User: The target is a CheW-like domain-containing protein from Eubacteriales: MEKCNINNENNSIEVVGFLLHNDKNKEKYAIEVLYVEEVCFFKSITKLPCTPIFIIGIMNFRGKIISVIDIRNFLQFTSKSIDCKDVKNIIVVKFNDIEFGIAADSILGCTKISMLEIQKDILPIENTKKHYFRGITREKSIILNIKNIILDKKIIIDEEIFQ

The starting minibinder is: MSEIEKAFEEALELIEFLEQYLNEQVIEILKREVKRLIKLVKRKERRALKKNIKILIEILEKINDRLSNPEASRILDIILNILRKVDDELKN

This is the structural model for those sequences.
């Protein structure tokens, strides 16, 4: 008999917070702990030629070669590239045996966020990209929908390279 | 199908054996680059073919530098040998 557990904090999620630095600001992002495999520090990243700009490069993670992604560039929040030599922290995420790294400037640690604090409608984001987000908090933390990012392979592949 | 097309189709098949050593995004990059080469052969775009085969060789060499598994490296070396042979045929 399977137990129905309705007390599992239906109104909150646990996340790993991190910062991404742009020219003048540090932007807060968060990823549900559910999808976080490991936080890596000081890993060597190798840049590949002619890959989409959001792919910073590759690294060896536990004997497997995985890609490392600039999540802001993937989401088209910026056109600036990140030099792979400037990456300090990598959050390795995984779903359905698919894994990749997300570059982070700082790791803020794990926190709980009430779903009531998450506002979905205030991001200035195209409707076709809104599914990549759970929303943004009042403190301006952008909550990523990592599952949908992992599952949508079409956006990872740059059509300019495809020609 | 030309001999160059057959070589690139063989490379595609070999890339599938790398799926346990490379994440899906890296595999998709490799597959798309080979499929681009096949299209360029069919369109007889020699200059673009020469450029793109050298790009793919560089990608594979960089991956090989990071691989720690000798079976994966052996498979990747076979793919590289295929591509280098085609690149040599195109140098004129």
């Amino acid at each position: 008999m399977e137990k129905c557990n309705i007390n599992n904090e239906n109104n909150s999620i646990e996340v790993v917070g991190f910062l991404l630095h742009n020219d003048k600001n540090k932007e807060k992002y968060a990823i549900e702990v559910l999808y976080v495999e490991e936080v890596c520090f000081f890993k060597s990243i190798t840049k590949l030629p002619c890959t989409p700009i959001f792919i910073i490069g590759i690294m060896n993670f536990r004997g497997k070669i995985i890609s490392v992604i600039d999540i802001r560039n993937f989401l088209q929040f910026t056109s600036k590239s990140i030099d792979c030599k400037d990456v300090k922290n990598i959050i390795v995420v995984k779903f359905n045996d698919i894994e990749f790294g997300i570059a982070a400037d700082s790791i803020l640690g794990c926190t709980k966020i009430s779903m009531l604090e998450i506002q979905k409608d205030i991001l200035p984001i195209e409707n076709t990209k809104k599914h990549y987000f759970r929303g943004i908090t009042r403190e301006k933390s952008i909550i990523l929908n990592i599952k949908n990012i992992i599952l949508d392979k079409k956006i990872i592949i740059d059509e300019e390279i495809f020609q | 199908m030309s001999e160059i097309e057959k070589a690139f189709e063989e490379a595609l098949e070999l890339i599938e054996f790398l799926e346990q050593y490379l994440n899906e995004q890296v595999i998709e990059i490799l597959k798309r680059e080979v499929k681009r080469l096949i299209k360029l052969v069919k369109r007889k775009e020699r200059r673009a073919l020469k450029k793109n085969i050298k790009i793919l060789i560089e990608i594979l060499e960089k991956i090989n530098d990071r691989l720690s598994n000798p079976e994966a490296s052996r498979i990747l070396d076979i793919i590289l040998n295929i591509l280098r042979k085609v690149d040599d045929e195109l140098k004129n």

Where do they meet?

Advisor: The binder's second and third helices and nearby loops cover a largely hydrophobic target surface, including L48, P49, I58, I65 and I157. Binder Y21 and N23 form backbone hydrogen bonds with the target strand at I65. All structures and outcomes here are computed predictions, presumably reasonable guesses rather than measured results.

User: What does K to Y at binder position 62 do?

Advisor: K62 rests against target T46 and L48. The design ranks far worse, with no reliable binding pose. A rigid ring may not fit where a flexible chain does.

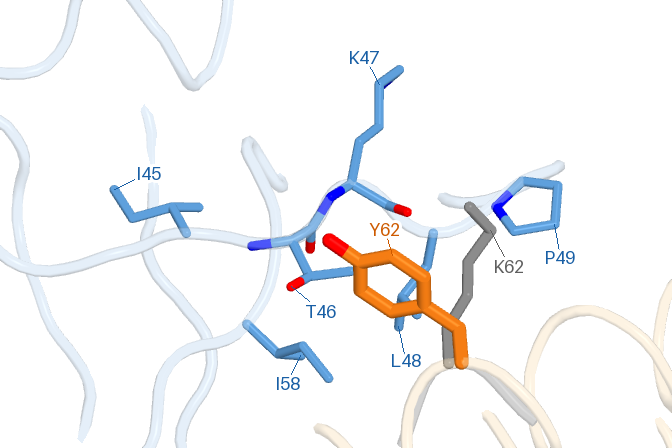
K to Y at position 62, overlaid on the incumbent's pose near target T46 and L48, with the old side chain gray, the new orange and the target blue. Only one of the repeated predictions is pictured each time, with dashes for its possible hydrogen bonds; the text follows the consensus of the predictions, so the two can differ.

User: And Q to W at position 25?

Advisor: Q25 hydrogen-bonds to target S67. The change is predicted to weaken binding. Tryptophan reaches target I69, F100 and I156 but loses that bond, and is perhaps too bulky.

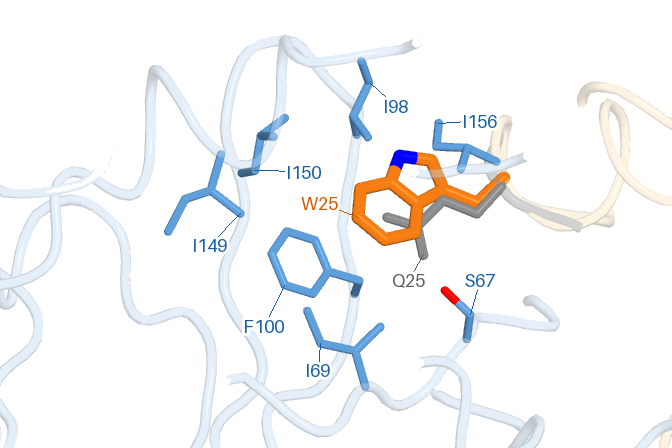
Q to W at position 25, near target S67, I69, F100 and I156.

User: What about I to W at position 63?

Advisor: I63 touches target I58. This is a large predicted loss, and the binder cannot be placed confidently. Tryptophan probably overfills the space.

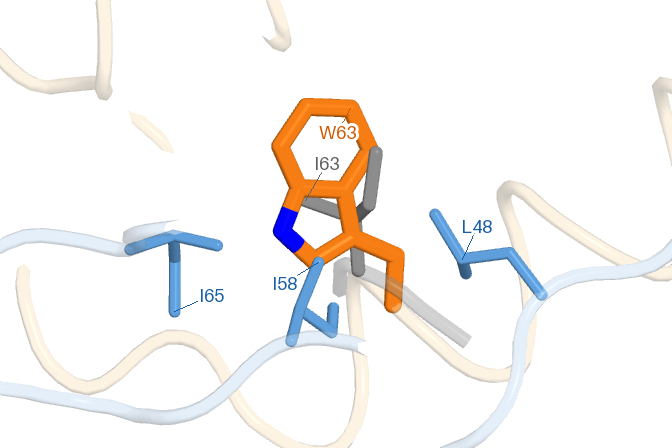
I to W at position 63, overlaid on the incumbent's pose near target L48, I58 and I65.

User: L to F at position 22?

Advisor: L22 lies against target I65. The design ranks about level, so the incumbent stays. Phenylalanine keeps that contact, apparently serving much as leucine does.

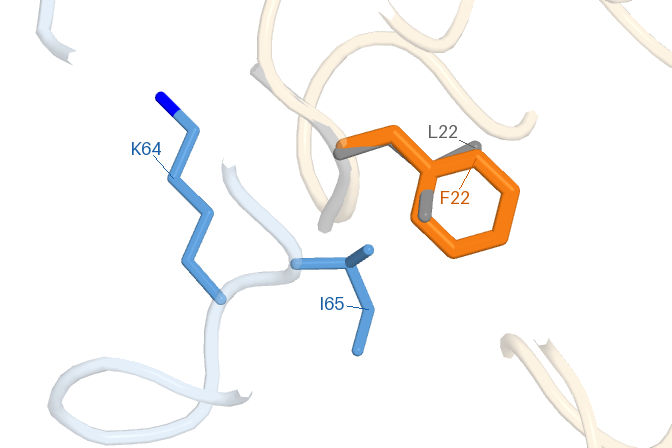
L to F at position 22, beside target K64 and I65.

User: E to D at position 24?

Advisor: E24 leans on target I98. Predicted binding is essentially unchanged. Aspartate only grazes I98, suggesting that glutamate's contact contributes little.

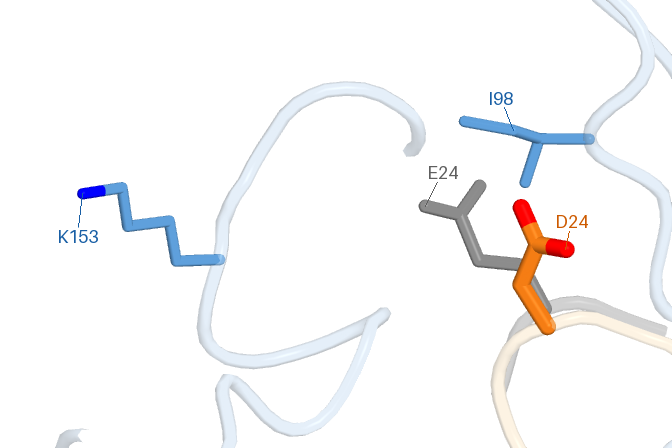
E to D at position 24, near target I98 and K153.

User: How about L to W at position 22, R to F at 32 and R to M at 36?

Advisor: L22 touches target I65, R32 touches target I157 and F162, and R36 has no consistent partner. Together the changes rank far worse, leaving no dependable pose. Added bulk or lost charge could be responsible, but no change can be singled out.

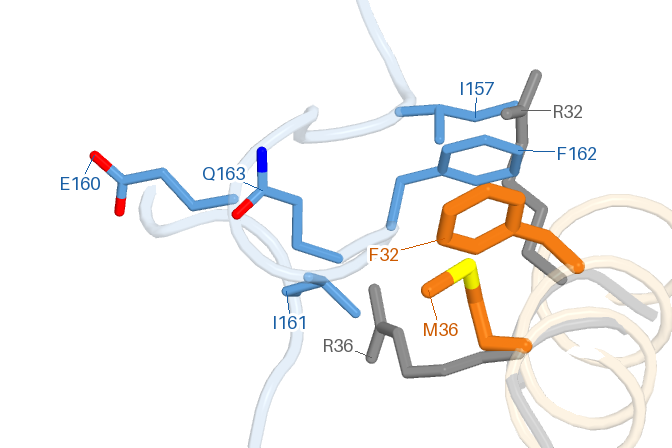
R to F at position 32 and R to M at 36, overlaid on the incumbent's pose near target I157 and F162.

User: L to A at position 22 with V to K at 26?

Advisor: L22 sits on target I65, while V26 brushes target I58, I65, I66 and S67. The pair is predicted to weaken binding greatly, and the pose becomes uncertain. Removing packing while pushing a charge toward isoleucines is a plausible cause.

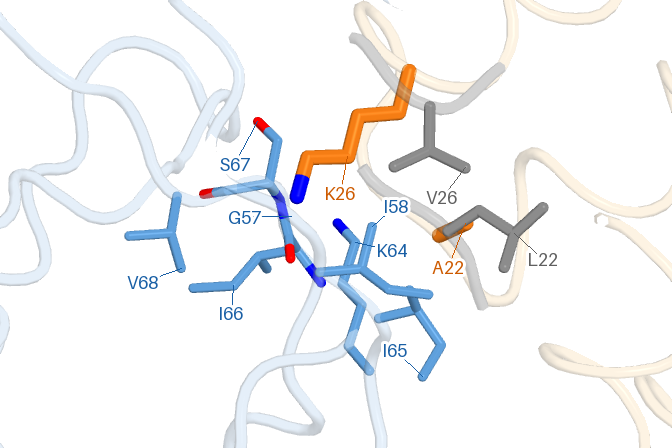
L to A at position 22 and V to K at 26, overlaid on the incumbent's pose near target I58, I65 and I66.

User: N to G at position 23?

Advisor: Besides its backbone bond, N23 touches target I66 and hydrogen-bonds to target S67 and the E99 backbone. The design ranks better and becomes the incumbent. Only the backbone bond to target I65 remains, while binder V26 now meets target I66. Glycine may let the loop settle closer to the strand.

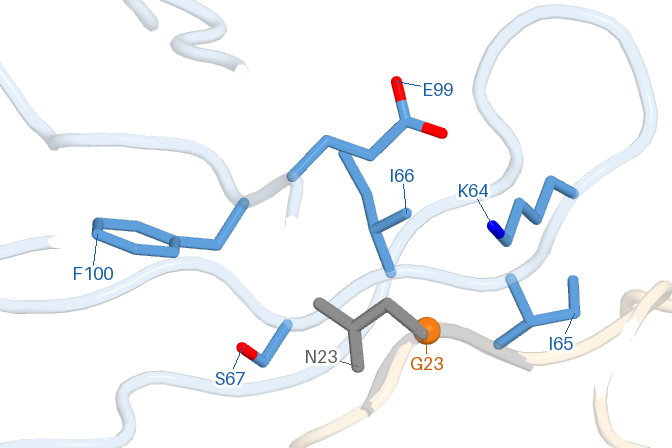
N to G at position 23, near target I65, I66, S67 and E99.

User: What about L to A at position 22 alone?

Advisor: L22 still covers target I65. The result is a predicted loss. Alanine scarcely reaches target K64 and I65, so this position seems to need more hydrophobic bulk. The earlier pair fares worse still, implicating lysine at 26, though the backgrounds differ.

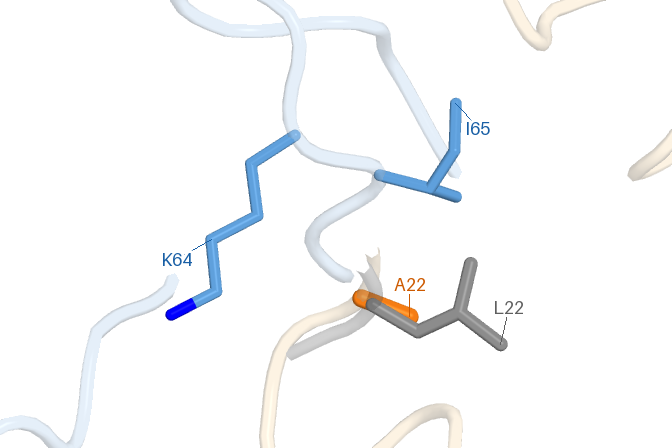
L to A at position 22, beside target K64 and I65.

User: L to Y at position 67?

Advisor: Binder L67 also touches target I65. This design ranks far worse. Tyrosine loses I65 and only skims target N60, probably because its ring cannot fit leucine's place.

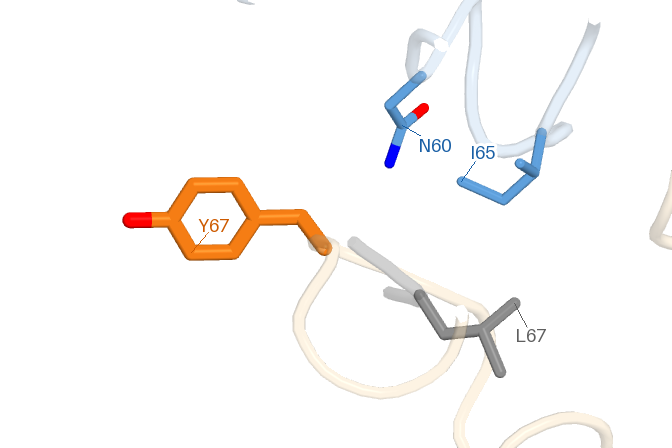
L to Y at position 67, near target N60 and I65.

User: Q to I at position 25?

Advisor: In the incumbent, Q25 hydrogen-bonds to target S67 and contacts target F100 and I156. The change is predicted to strengthen binding and is kept. Isoleucine gives up the bond but nestles against target S67, F100, I155 and I156. Given tryptophan's result, this hollow seems to suit a compact hydrophobic group.

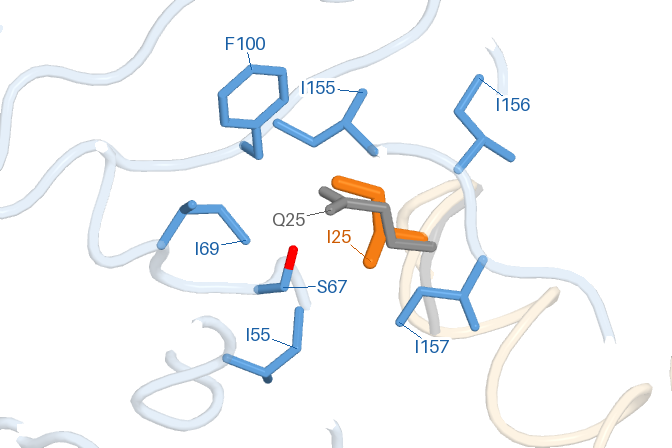
Q to I at position 25, among target S67, F100, I155 and I156.

User: E to N at position 28 with R to H at 66?

Advisor: E28 touches target I156 and I157. R66 hydrogen-bonds to target S44 and T46 and, through a backbone bond, to N60. The pair brings a predicted gain, and both carry forward. N28 bonds to the target's I156 backbone. H66 loses the S44 bond, keeps the others and adds packing on target I58 and I65. Either change could explain the gain.

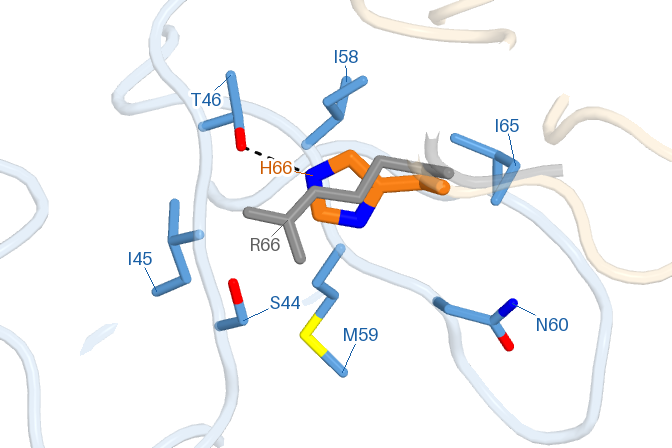
R to H at position 66, near target S44, T46, I58, N60 and I65.

User: E to K at position 24, K to Y at 39 and L to I at 60?

Advisor: E24 contacts target I98, while binder K39 and L60 have no regular partner. The design ranks better and takes over as incumbent. K24 adds a salt bridge to target D97, binder Y39 and R36 meet target F162, and I60 makes no lasting contact. Charge pairing and aromatic packing may both help, but neither is isolated.

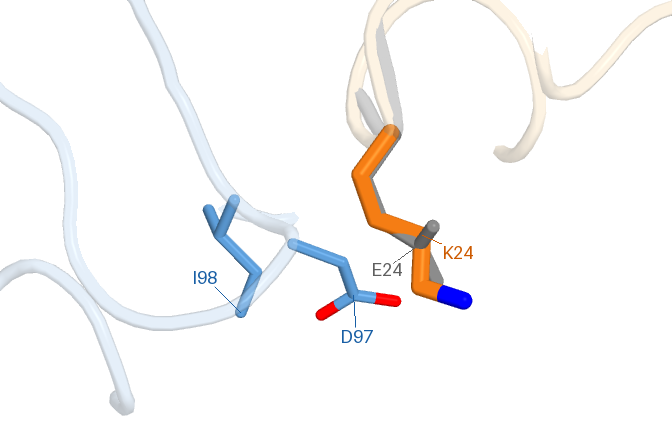
E to K at position 24, beside target D97 and I98.

User: E to D at position 58?

Advisor: Binder E58 rests on target P49. The ranking hardly moves, and the change is not kept. Aspartate nearly loses P49, and binder K62 loses a bond to the target's K47 backbone, so neither contact appears decisive.

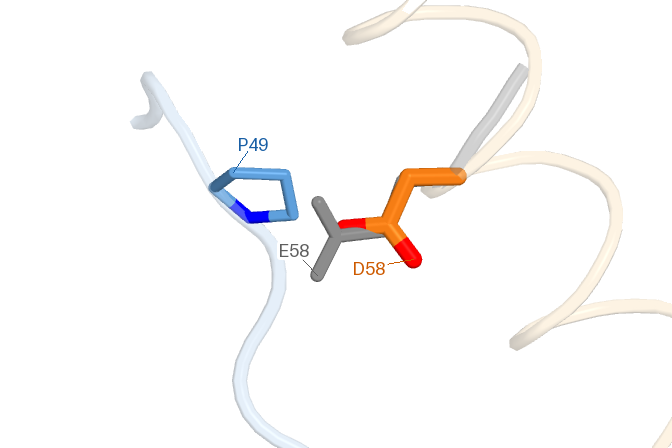
E to D at position 58, beside target P49.

User: Y to F at position 21, N to R at 28 and H to P at 66?

Advisor: Y21 bonds backbone to backbone with target I65, N28 bonds to target I156, and H66 sits among target S44, T46, I58, N60 and I65. The combination is predicted to weaken binding. F21 keeps its bond and R28 trades its own for a salt bridge with target D158, but P66 loses steady contact. Binder I25, Y39 and L67 also lose packing. Helix-disrupting proline is a likely culprit, though it is not tried alone.

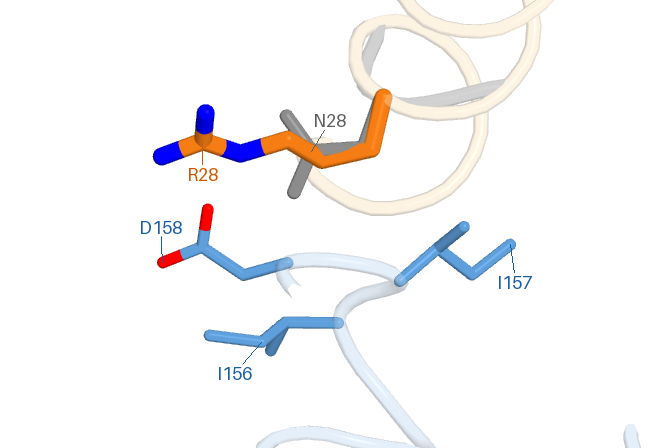
N to R at position 28, near target I156, I157 and D158.

User: E to D at position 19 with L to V at 67?

Advisor: E19 grazes target K64, and L67 touches target I65. There is no appreciable predicted difference, and the incumbent stands. Both contacts persist, so valine seems to fit where tyrosine does not.

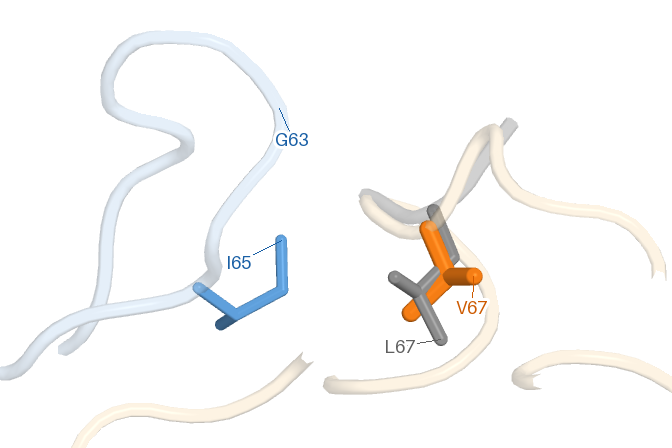
L to V at position 67, near target G63 and I65.

User: L to F at position 22, E to D at 58 and I to V at 59?

Advisor: L22 contacts target I65, E58 target P49, and I59 target L48 and P49. This ranks worse. Those contacts survive, though binder K62 again loses its bond to target K47. The first two changes are each about neutral alone, so valine's smaller size may matter, or small costs may add up.

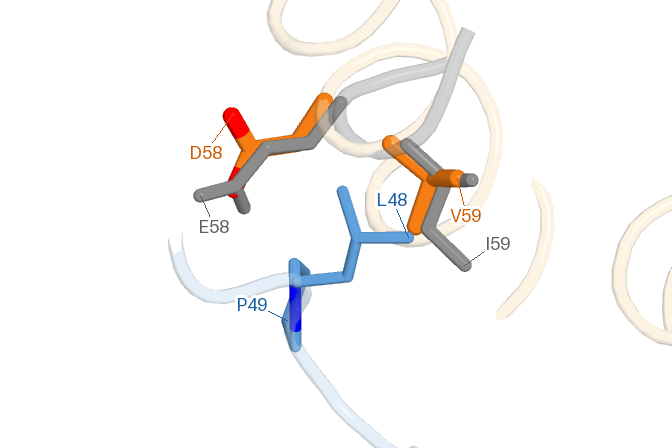
E to D at position 58 and I to V at 59, beside target L48 and P49.

User: Which design is best overall, and what does this target want?

Advisor: The best carries G23, K24, I25, N28, Y39, I60 and H66. It ranks far better than the start, with a confidently predicted interface: MSEIEKAFEEALELIEFLEQYLGKIVINILKREVKRLIYLVKRKERRALKKNIKILIEIIEKINDHLSNPEASRILDIILNILRKVDDELKN

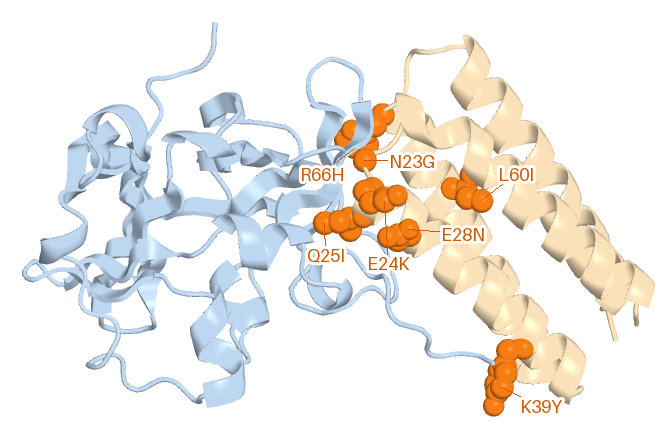
The final complex, with the target pale blue, the binder pale orange and changed side chains as orange spheres.

The predictions favor backbone bonds from binder positions 21 and 23 to target I65, with glycine at 23. Around I65, they favor leucine or phenylalanine at 22, isoleucine at 63 and leucine or valine at 67. Isoleucine at 25 suits the hollow by target F100, while I59 and K62 cover target L48.

With less certain individual credit, they favor K24 opposite target D97, N28 at the target's I156 backbone, Y39 on target F162 and H66 by target T46. They disfavor large rings at 25, 62, 63 and 67, alanine at 22, and probably lysine at 26 and proline at 66.